The starting design is a 121-residue nanobody against a DUF982 domain-containing protein from Mesorhizobium. It is modelled across a mainly helical surface, with CDR3 on a hydrophobic patch and CDR1 and CDR2 alongside. All structures, and all gains or losses in binding, are computed rather than measured.

Target: MFGQDSSQILYPEDIDRLCAIFDAVCDRYRILPDSEAALDLAADLVRLFQSGMAGETALRIAAEARLTEPYRLAG

Starting design: EVQLVESGGGTVQPGGSLRLSCEVSGTTFRIVSLGWDRQAPGKQRELVATINSRGSTTYADSVKGRFAISRDKDKNTVYLEMNNLKPEDTAVYYCDVLRLESGGTILYHSWGQGTQVTVSS

Structure prediction before any mutation:
């Protein structure tokens, strides 16, 4: 249990952290910056953070798992 | 460069309604998330509602069922419809924009100057 409400504000240090993860994942998986995939990844990272996942390693692992998920059926 | 123009704040009685709007203008970025934060005197700033590039919305538990966030893609404007307002909703409300710079992987976060919402009889 998190002991807080279900949302988290994005402070400047959080943005710096999310930006670093975003950049590293785009580089590793060769995601083009202007692609729809890049925008989707950024949106996914923010949603994960705001749902309570604040750890950098956890965020990176969760974001990468979504990229490699073999059963992505929703559009 | 981004510019944020907020409007719609004011004073209402308990049970009343207000509609906040924030017009976002600028070039060379795509909007990842639009939203509203609020801060009441003596309290920490809290996230109220967000809407992302895919139209997915989130709400703080304290406002679910009473507030509705929406956006107008033609004007790049985000709205917060606030219904059944309560004294505890009294706060300064800030437009919150997360953007992705075109051609890069740099995320920028910008806030508006805030608009006062006061709920009192």
């Amino acid at each position: 249990m998190f002991g807080q409400d279900s949302s988290q504000i994005l402070y400047p240090e959080d943005i710096d952290r999310l930006c670093a993860i975003f950049d590293a994942v785009c580089d590793r998986y060769r995601i083009l910056p202007d692609s729809e995939a890049a925008l989707d990844l950024a949106a996914d990272l923010v949603r994960l953070f705001q749902s309570g996942m604040a750890g950098e390693t956890a965020l990176r692992i969760a974001a990468e798992a979504r990229l490699t998920e073999p059963y992505r059926l929703a559009g | 460069e981004v510019q944020l123009v907020e409007s719609g704040g004011g004073t209402v009685q308990p049970g009343g309604s207000l509609r906040l709007s924030c017009e976002v203008s600028g070039t060379t970025f795509r909007i990842v998330s639009l939203g509203w934060d609020r801060q009441a005197p003596g309290k920490q700033r809290e996230l109220v509602a967000t809407i992302n590039s895919r139209g997915s919305t989130t709400y703080a538990d304290s406002v679910k069922g009473r507030f509705a966030i929406s956006r107008d893609k033609d004007k790049n404007t985000v709205y917060l419809e606030m219904n059944n307002l309560k004294p505890e909703d009294t706060a300064v409300y800030y437009c919150d924009v997360l953007r992705l710079e075109s051609g890069g992987t740099i995320l920028y976060h910008s806030w508006g100057q805030g608009t006062q919402v006061t709920v009192s009889s």

Numbering is sequential along each chain, not by an antibody scheme, and residues belong to the binder unless marked as the target's. In CDR1, Arg30 hydrogen-bonds to the backbone of the target's Pro33–Ser35 loop, and Val32 rests on target Ala42 and Ala43. In CDR2, Arg54 forms a salt bridge with target Asp44. CDR3 contributes Leu98, Leu100, Gly103, Thr105, Leu107 and His109. The starting design is the first lead.

Trial 1 combines p.Arg30Phe, p.Arg54Asn and p.Leu107Phe, replacing both arginines and a leucine that lies against target Leu18, Cys19 and Phe22. Computed for this set: weaker binding to the target. No reliable pose emerges. Losing the loop hydrogen bonds or the salt bridge could be responsible, as could crowding at 107.

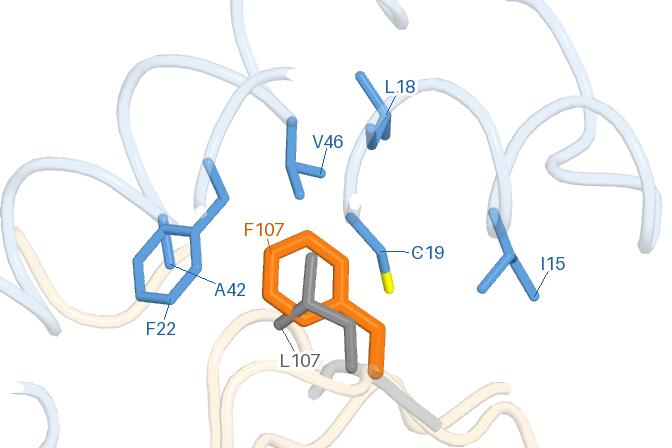
Close-up of p.Leu107Phe near target Leu18, Cys19 and Phe22, with the old side chain gray, the new one orange and target residues blue. Only one of the repeated predictions is pictured each time, with dashes for its possible hydrogen bonds; only those that persist from model to model count as bonds in the text.

Trial 2 makes p.Thr50Ser and p.Ser56Gly in CDR2, where the old residues only graze target Gln50 and Arg47, respectively. With these replacements, the binder is predicted to bind better. Ser50 hydrogen-bonds to target Gln50, Asn52 gains a hydrogen bond to the backbone of target Ala43, and framework Arg45 reaches target Ile9. Smaller residues may let CDR2 settle closer. Both enter the current lead.

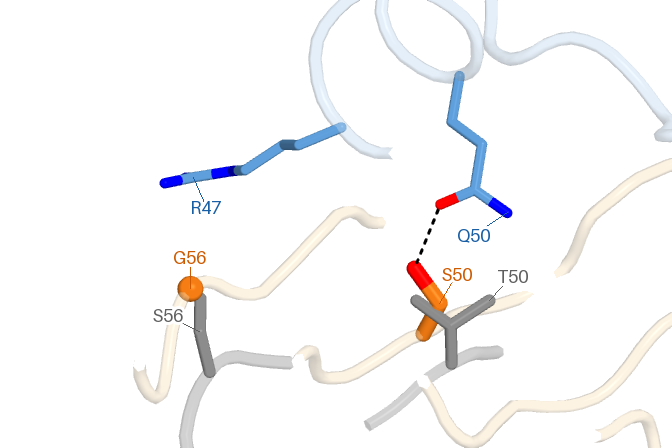
p.Thr50Ser and p.Ser56Gly with target Arg47 and Gln50.

Trial 3 applies p.Leu98Tyr, p.Leu100Pro and p.Leu107Val to CDR3 leucines that contact, in order, target Val46, Phe22 and Leu39, and Leu18 and Cys19. Adding these is expected to make binding much weaker. The variant cannot be placed with confidence, perhaps because three hydrophobic contacts change shape at once and proline constrains the backbone.

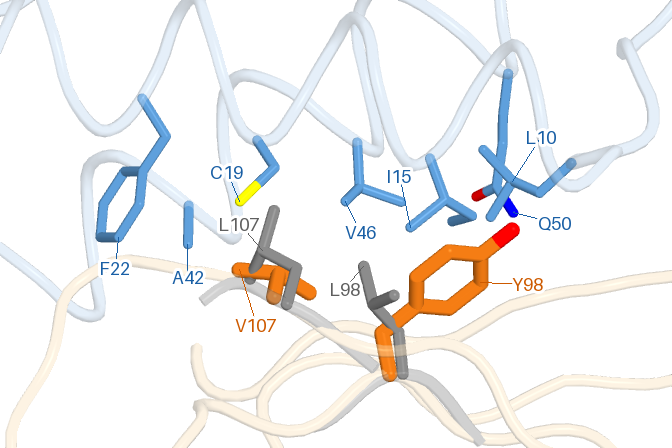
p.Leu107Val and p.Leu98Tyr overlaid on the earlier pose, near target Cys19, Phe22 and Val46.

Trial 4 tests p.His109Gln in CDR3. The histidine touches target Leu10 and Ile15 and hydrogen-bonds to the former's backbone. This variant's modelled binding is stronger than that of the current lead. Gln109 retains only the contact with target Ile15, so the contacts do not explain the gain. The replacement is kept.

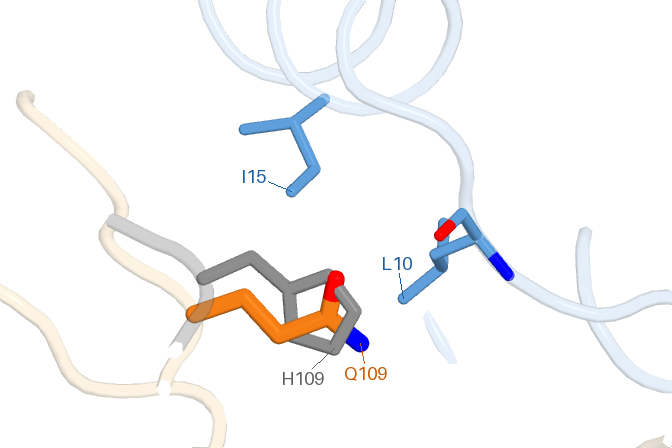
p.His109Gln with target Leu10 and Ile15.

Trial 5 introduces p.Ser102Phe at a CDR3 position that brushes target Asp34. Following this replacement, the target is expected to be bound far worse than by the current lead. Phe102 finds no stable partner, and framework Leu47 loses target Gln8. A large aromatic group probably suits this polar edge poorly.

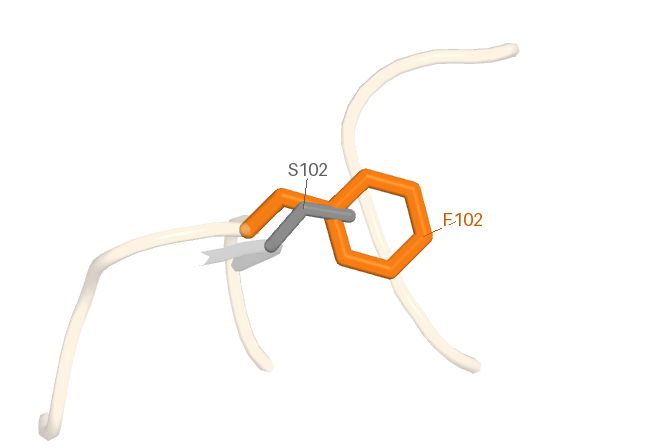
p.Ser102Phe, with the old binder overlaid on the new pose and no target residue near enough to draw.

Trial 6 pairs p.Asn52Pro with p.Leu100Met. Asn52 bonds to the backbone of target Ala43, while Leu100 sits on target Phe22 and Leu39. Given this pair, the binder is predicted to bind far worse. Met100 keeps both partners, but Pro52 meets target Arg47 instead, Ser53 leaves target Leu39, and Arg54 loses its salt bridge to target Asp44. Proline cannot donate a hydrogen bond and may displace CDR2, though methionine could also contribute.

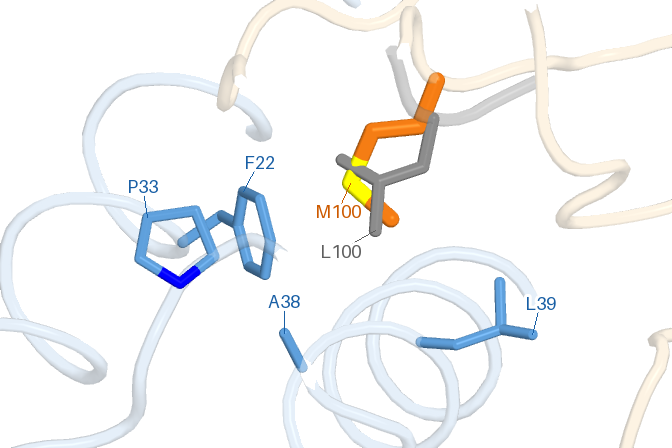
p.Leu100Met with target Phe22 and Leu39.

Trial 7 combines p.Asn52Leu, p.Arg54Thr and p.Thr105Asp. Asn52 holds target Ala43, and Arg54 bridges target Asp40 and Asp44, although target Arg66 and Arg72 are nearby. Thr105 touches target Phe22 and Pro33 and hydrogen-bonds to target Asp23. The computed result is weaker binding. Leu52 moves to target Val46 and Arg47, Thr54 makes no salt bridges, and Asp105 brings negative charge close to target Asp23. Poorer charge matching is a plausible cause.

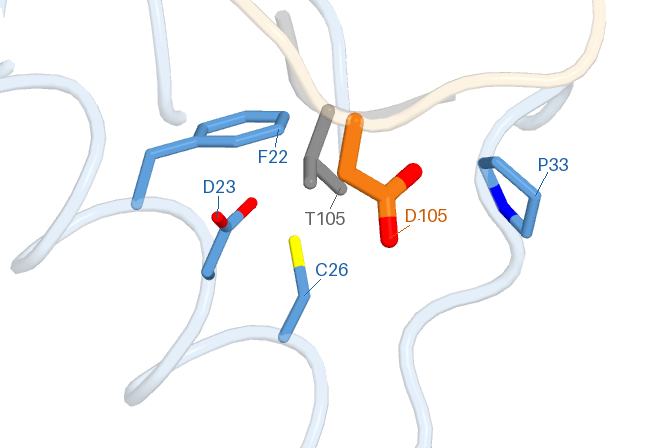
p.Thr105Asp with target Phe22, Asp23 and Pro33.

Trial 8 makes p.Ser102Asn and p.Gly104Thr in CDR3, where the old residues lightly touch target Asp34 and Pro33, respectively. If these are made, the binder is expected to bind better. The contacts remain marginal and offer no explanation, but position 102 evidently accepts a compact polar residue. Both are carried forward.

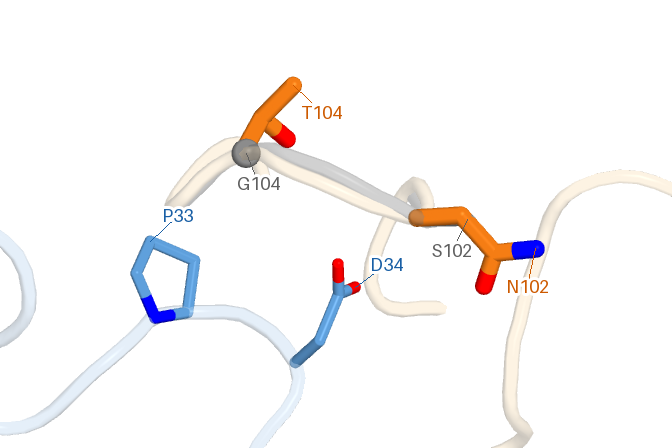
p.Gly104Thr and p.Ser102Asn with target Pro33 and Asp34.

Trial 9 comprises p.Gly56Ser, p.Thr104Gly and p.Gln109Asn. Gly56 and Thr104 skim target Arg47 and Pro33, and Gln109 rests on target Ile15. Adding this set is predicted to weaken binding. Asn109 still reaches target Ile15, and Ser56 presses on target Arg47, while Thr57 loses its backbone hydrogen bond to that arginine. A side chain at 56 may interfere with this bond, although its effect is not isolated.

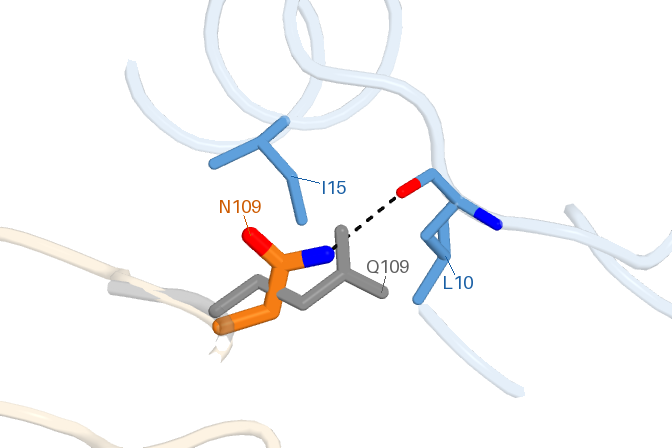
p.Gln109Asn with target Leu10 and Ile15.

Trial 10 brings together p.Phe29Gly, p.Tyr59Leu and p.Arg99Glu, one in each CDR. Only Tyr59 approaches the target, grazing its Ser7. Predicted binding is stronger than that of the current lead. The new residues make no additional contacts, though Leu107 gains contact with target Cys19. Any benefit is probably indirect, through loop shape or overall charge. All three are retained.

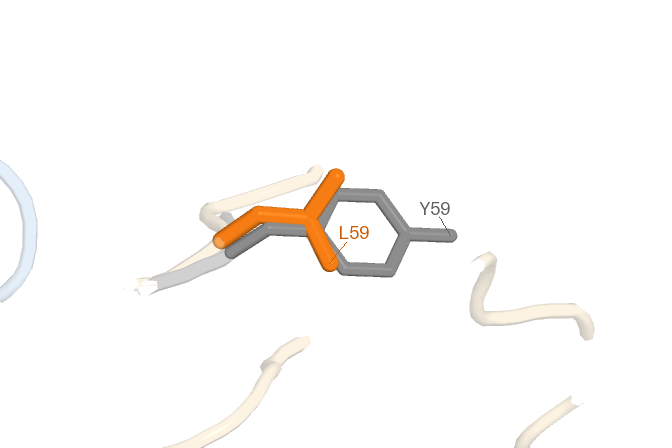
p.Tyr59Leu, with no target residue near enough to draw.

Trial 11 pairs p.Ile31Val with p.Leu100Phe. Ile31 in CDR1 brushes target Leu39, and Leu100 contacts both that residue and target Phe22. After these replacements, the target is expected to be bound much less well. Val31 loses contact. Phe100 additionally reaches target Ala42, but the pose shifts, Gly103 loses its backbone hydrogen bond to target Asp34, and Thr105 no longer packs against target Asp23 and Cys26. The ring may be too large for its site.

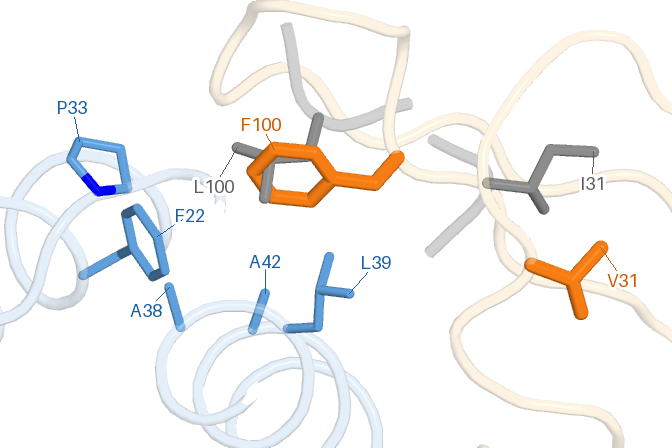
p.Leu100Phe and p.Ile31Val with target Phe22, Leu39 and Ala42.

Trial 12 tests p.Ile31Tyr alone, at the same light contact with target Leu39. With it, the binder is predicted to bind worse. Tyr31 stays peripheral and Val32 gains target Val46, so the contacts do not account for the decline.

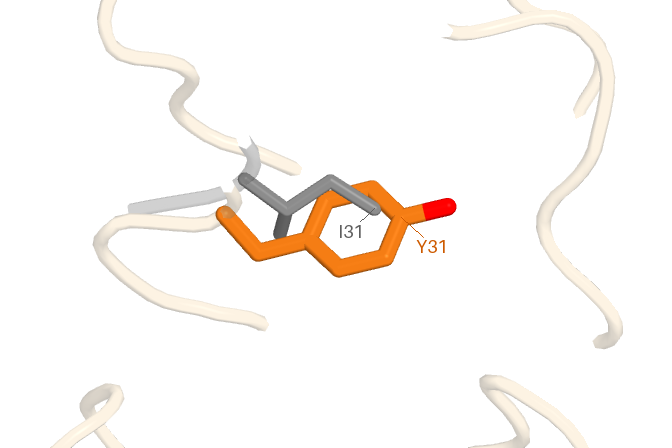
p.Ile31Tyr, with no target residue near enough to draw.

Trial 13 combines p.Asn52Leu and p.Leu59Thr, replacing the hydrogen-bond partner of target Ala43 and a residue grazing target Ser7. Computed for this pair: weaker binding. Leu52 spreads over target Ala43, Val46 and Arg47, Thr59 forms a backbone hydrogen bond to target Ser7, and Arg30 gains a salt bridge to target Glu36. However, the hydrogen bond from 52 disappears and Ser53 and Arg54 lose packing. As in trials 6 and 7, this suggests that Asn52 helps position CDR2.

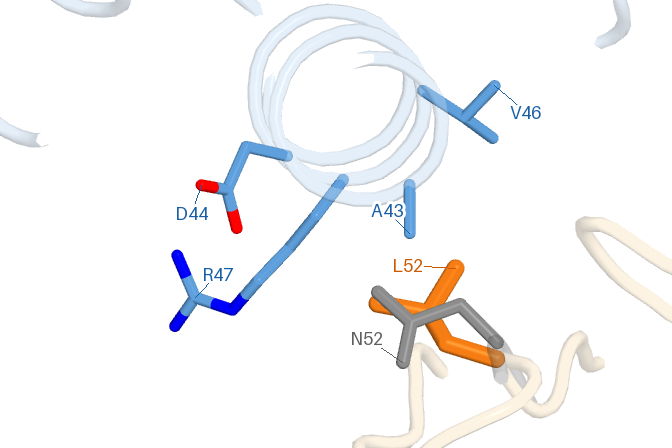
p.Asn52Leu with target Ala43, Val46 and Arg47.

Trial 14 introduces p.Thr105Phe. The threonine contacts target Phe22, Cys26 and Pro33 and hydrogen-bonds to target Asp23. If this replacement is made, the binder is predicted to bind about equally well. Phe105 keeps these neighbours and adds target Leu32, while Asp61 gains contacts with target Asp5 and Ser6. Extra packing may offset the lost hydrogen bond. The current lead retains Thr105.

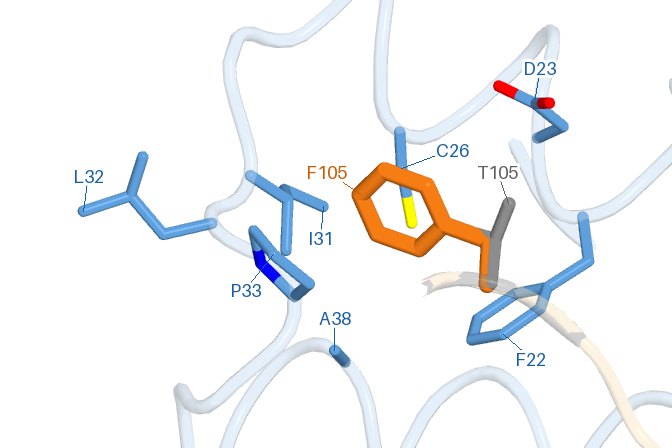
p.Thr105Phe with target Phe22, Asp23, Cys26, Leu32 and Pro33.

Trial 15 applies p.Leu98Ile and p.Leu100Gly to the leucines covering target Val46 and the target's Phe22–Leu39 pair. Adding these is expected to make binding far weaker. The binder adopts a different pose, with Ile98 on target Arg47 and Gly100 hardly reaching target Leu39. Removing the side chain at 100 probably takes away a hydrophobic anchor, though the change in branching at 98 may matter too.

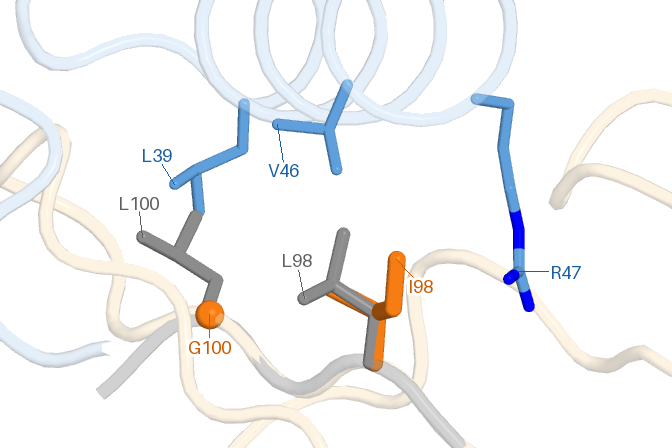
p.Leu98Ile and p.Leu100Gly near target Leu39, Val46 and Arg47, with the old binder overlaid on the new pose.

Trial 16 tests p.Ser50Arg, at the serine that hydrogen-bonds to target Gln50. This variant's predicted binding is weaker than that of the current lead. Arg50 keeps the bond and adds packing, and Arg30 pairs with target Glu36. Yet Asn52 loses its hydrogen bond to target Ala43, Arg54 loses contact with that alanine, and Leu47 leaves target Ile9. The long side chain may push CDR2 outward.

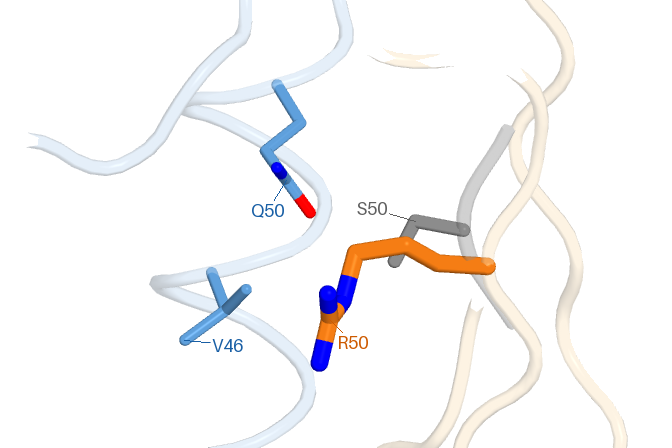
p.Ser50Arg with target Val46 and Gln50.

The best design is the lead from trial 10, carrying p.Phe29Gly, p.Thr50Ser, p.Ser56Gly, p.Tyr59Leu, p.Arg99Glu, p.Ser102Asn, p.Gly104Thr and p.His109Gln. It is predicted to bind far better than the starting design, with a confidently modelled interface.

Final design: EVQLVESGGGTVQPGGSLRLSCEVSGTTGRIVSLGWDRQAPGKQRELVASINSRGGTTLADSVKGRFAISRDKDKNTVYLEMNNLKPEDTAVYYCDVLELENGTTILYQSWGQGTQVTVSS

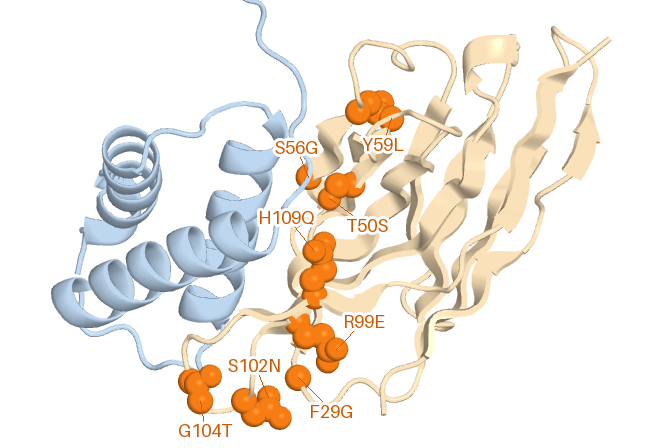
The final complex, with the target pale blue, the binder pale orange and side chains that differ from the start as orange spheres.

The predictions favor keeping the central contacts and refining their edges. Leucines at 98, 100 and 107 cover target Val46, Phe22 and Leu39, and Cys19. Every variant altering Leu100 fares far worse, although none alters it alone. Arg30 and the Gly103 backbone hold the loop around target Asp34, Asn52 bonds to target Ala43, and Arg54 supplies positive charge for target Asp40 and Asp44. Small residues are favored at 50 and 56, a compact polar one at 102, and glutamine over histidine at 109, while 105 accepts threonine or phenylalanine. The predictions argue against bulky replacements at 31, 50 and 102 and, less directly, against resizing Leu100, giving up the hydrogen bond at 52, or placing an acidic residue beside target Asp23.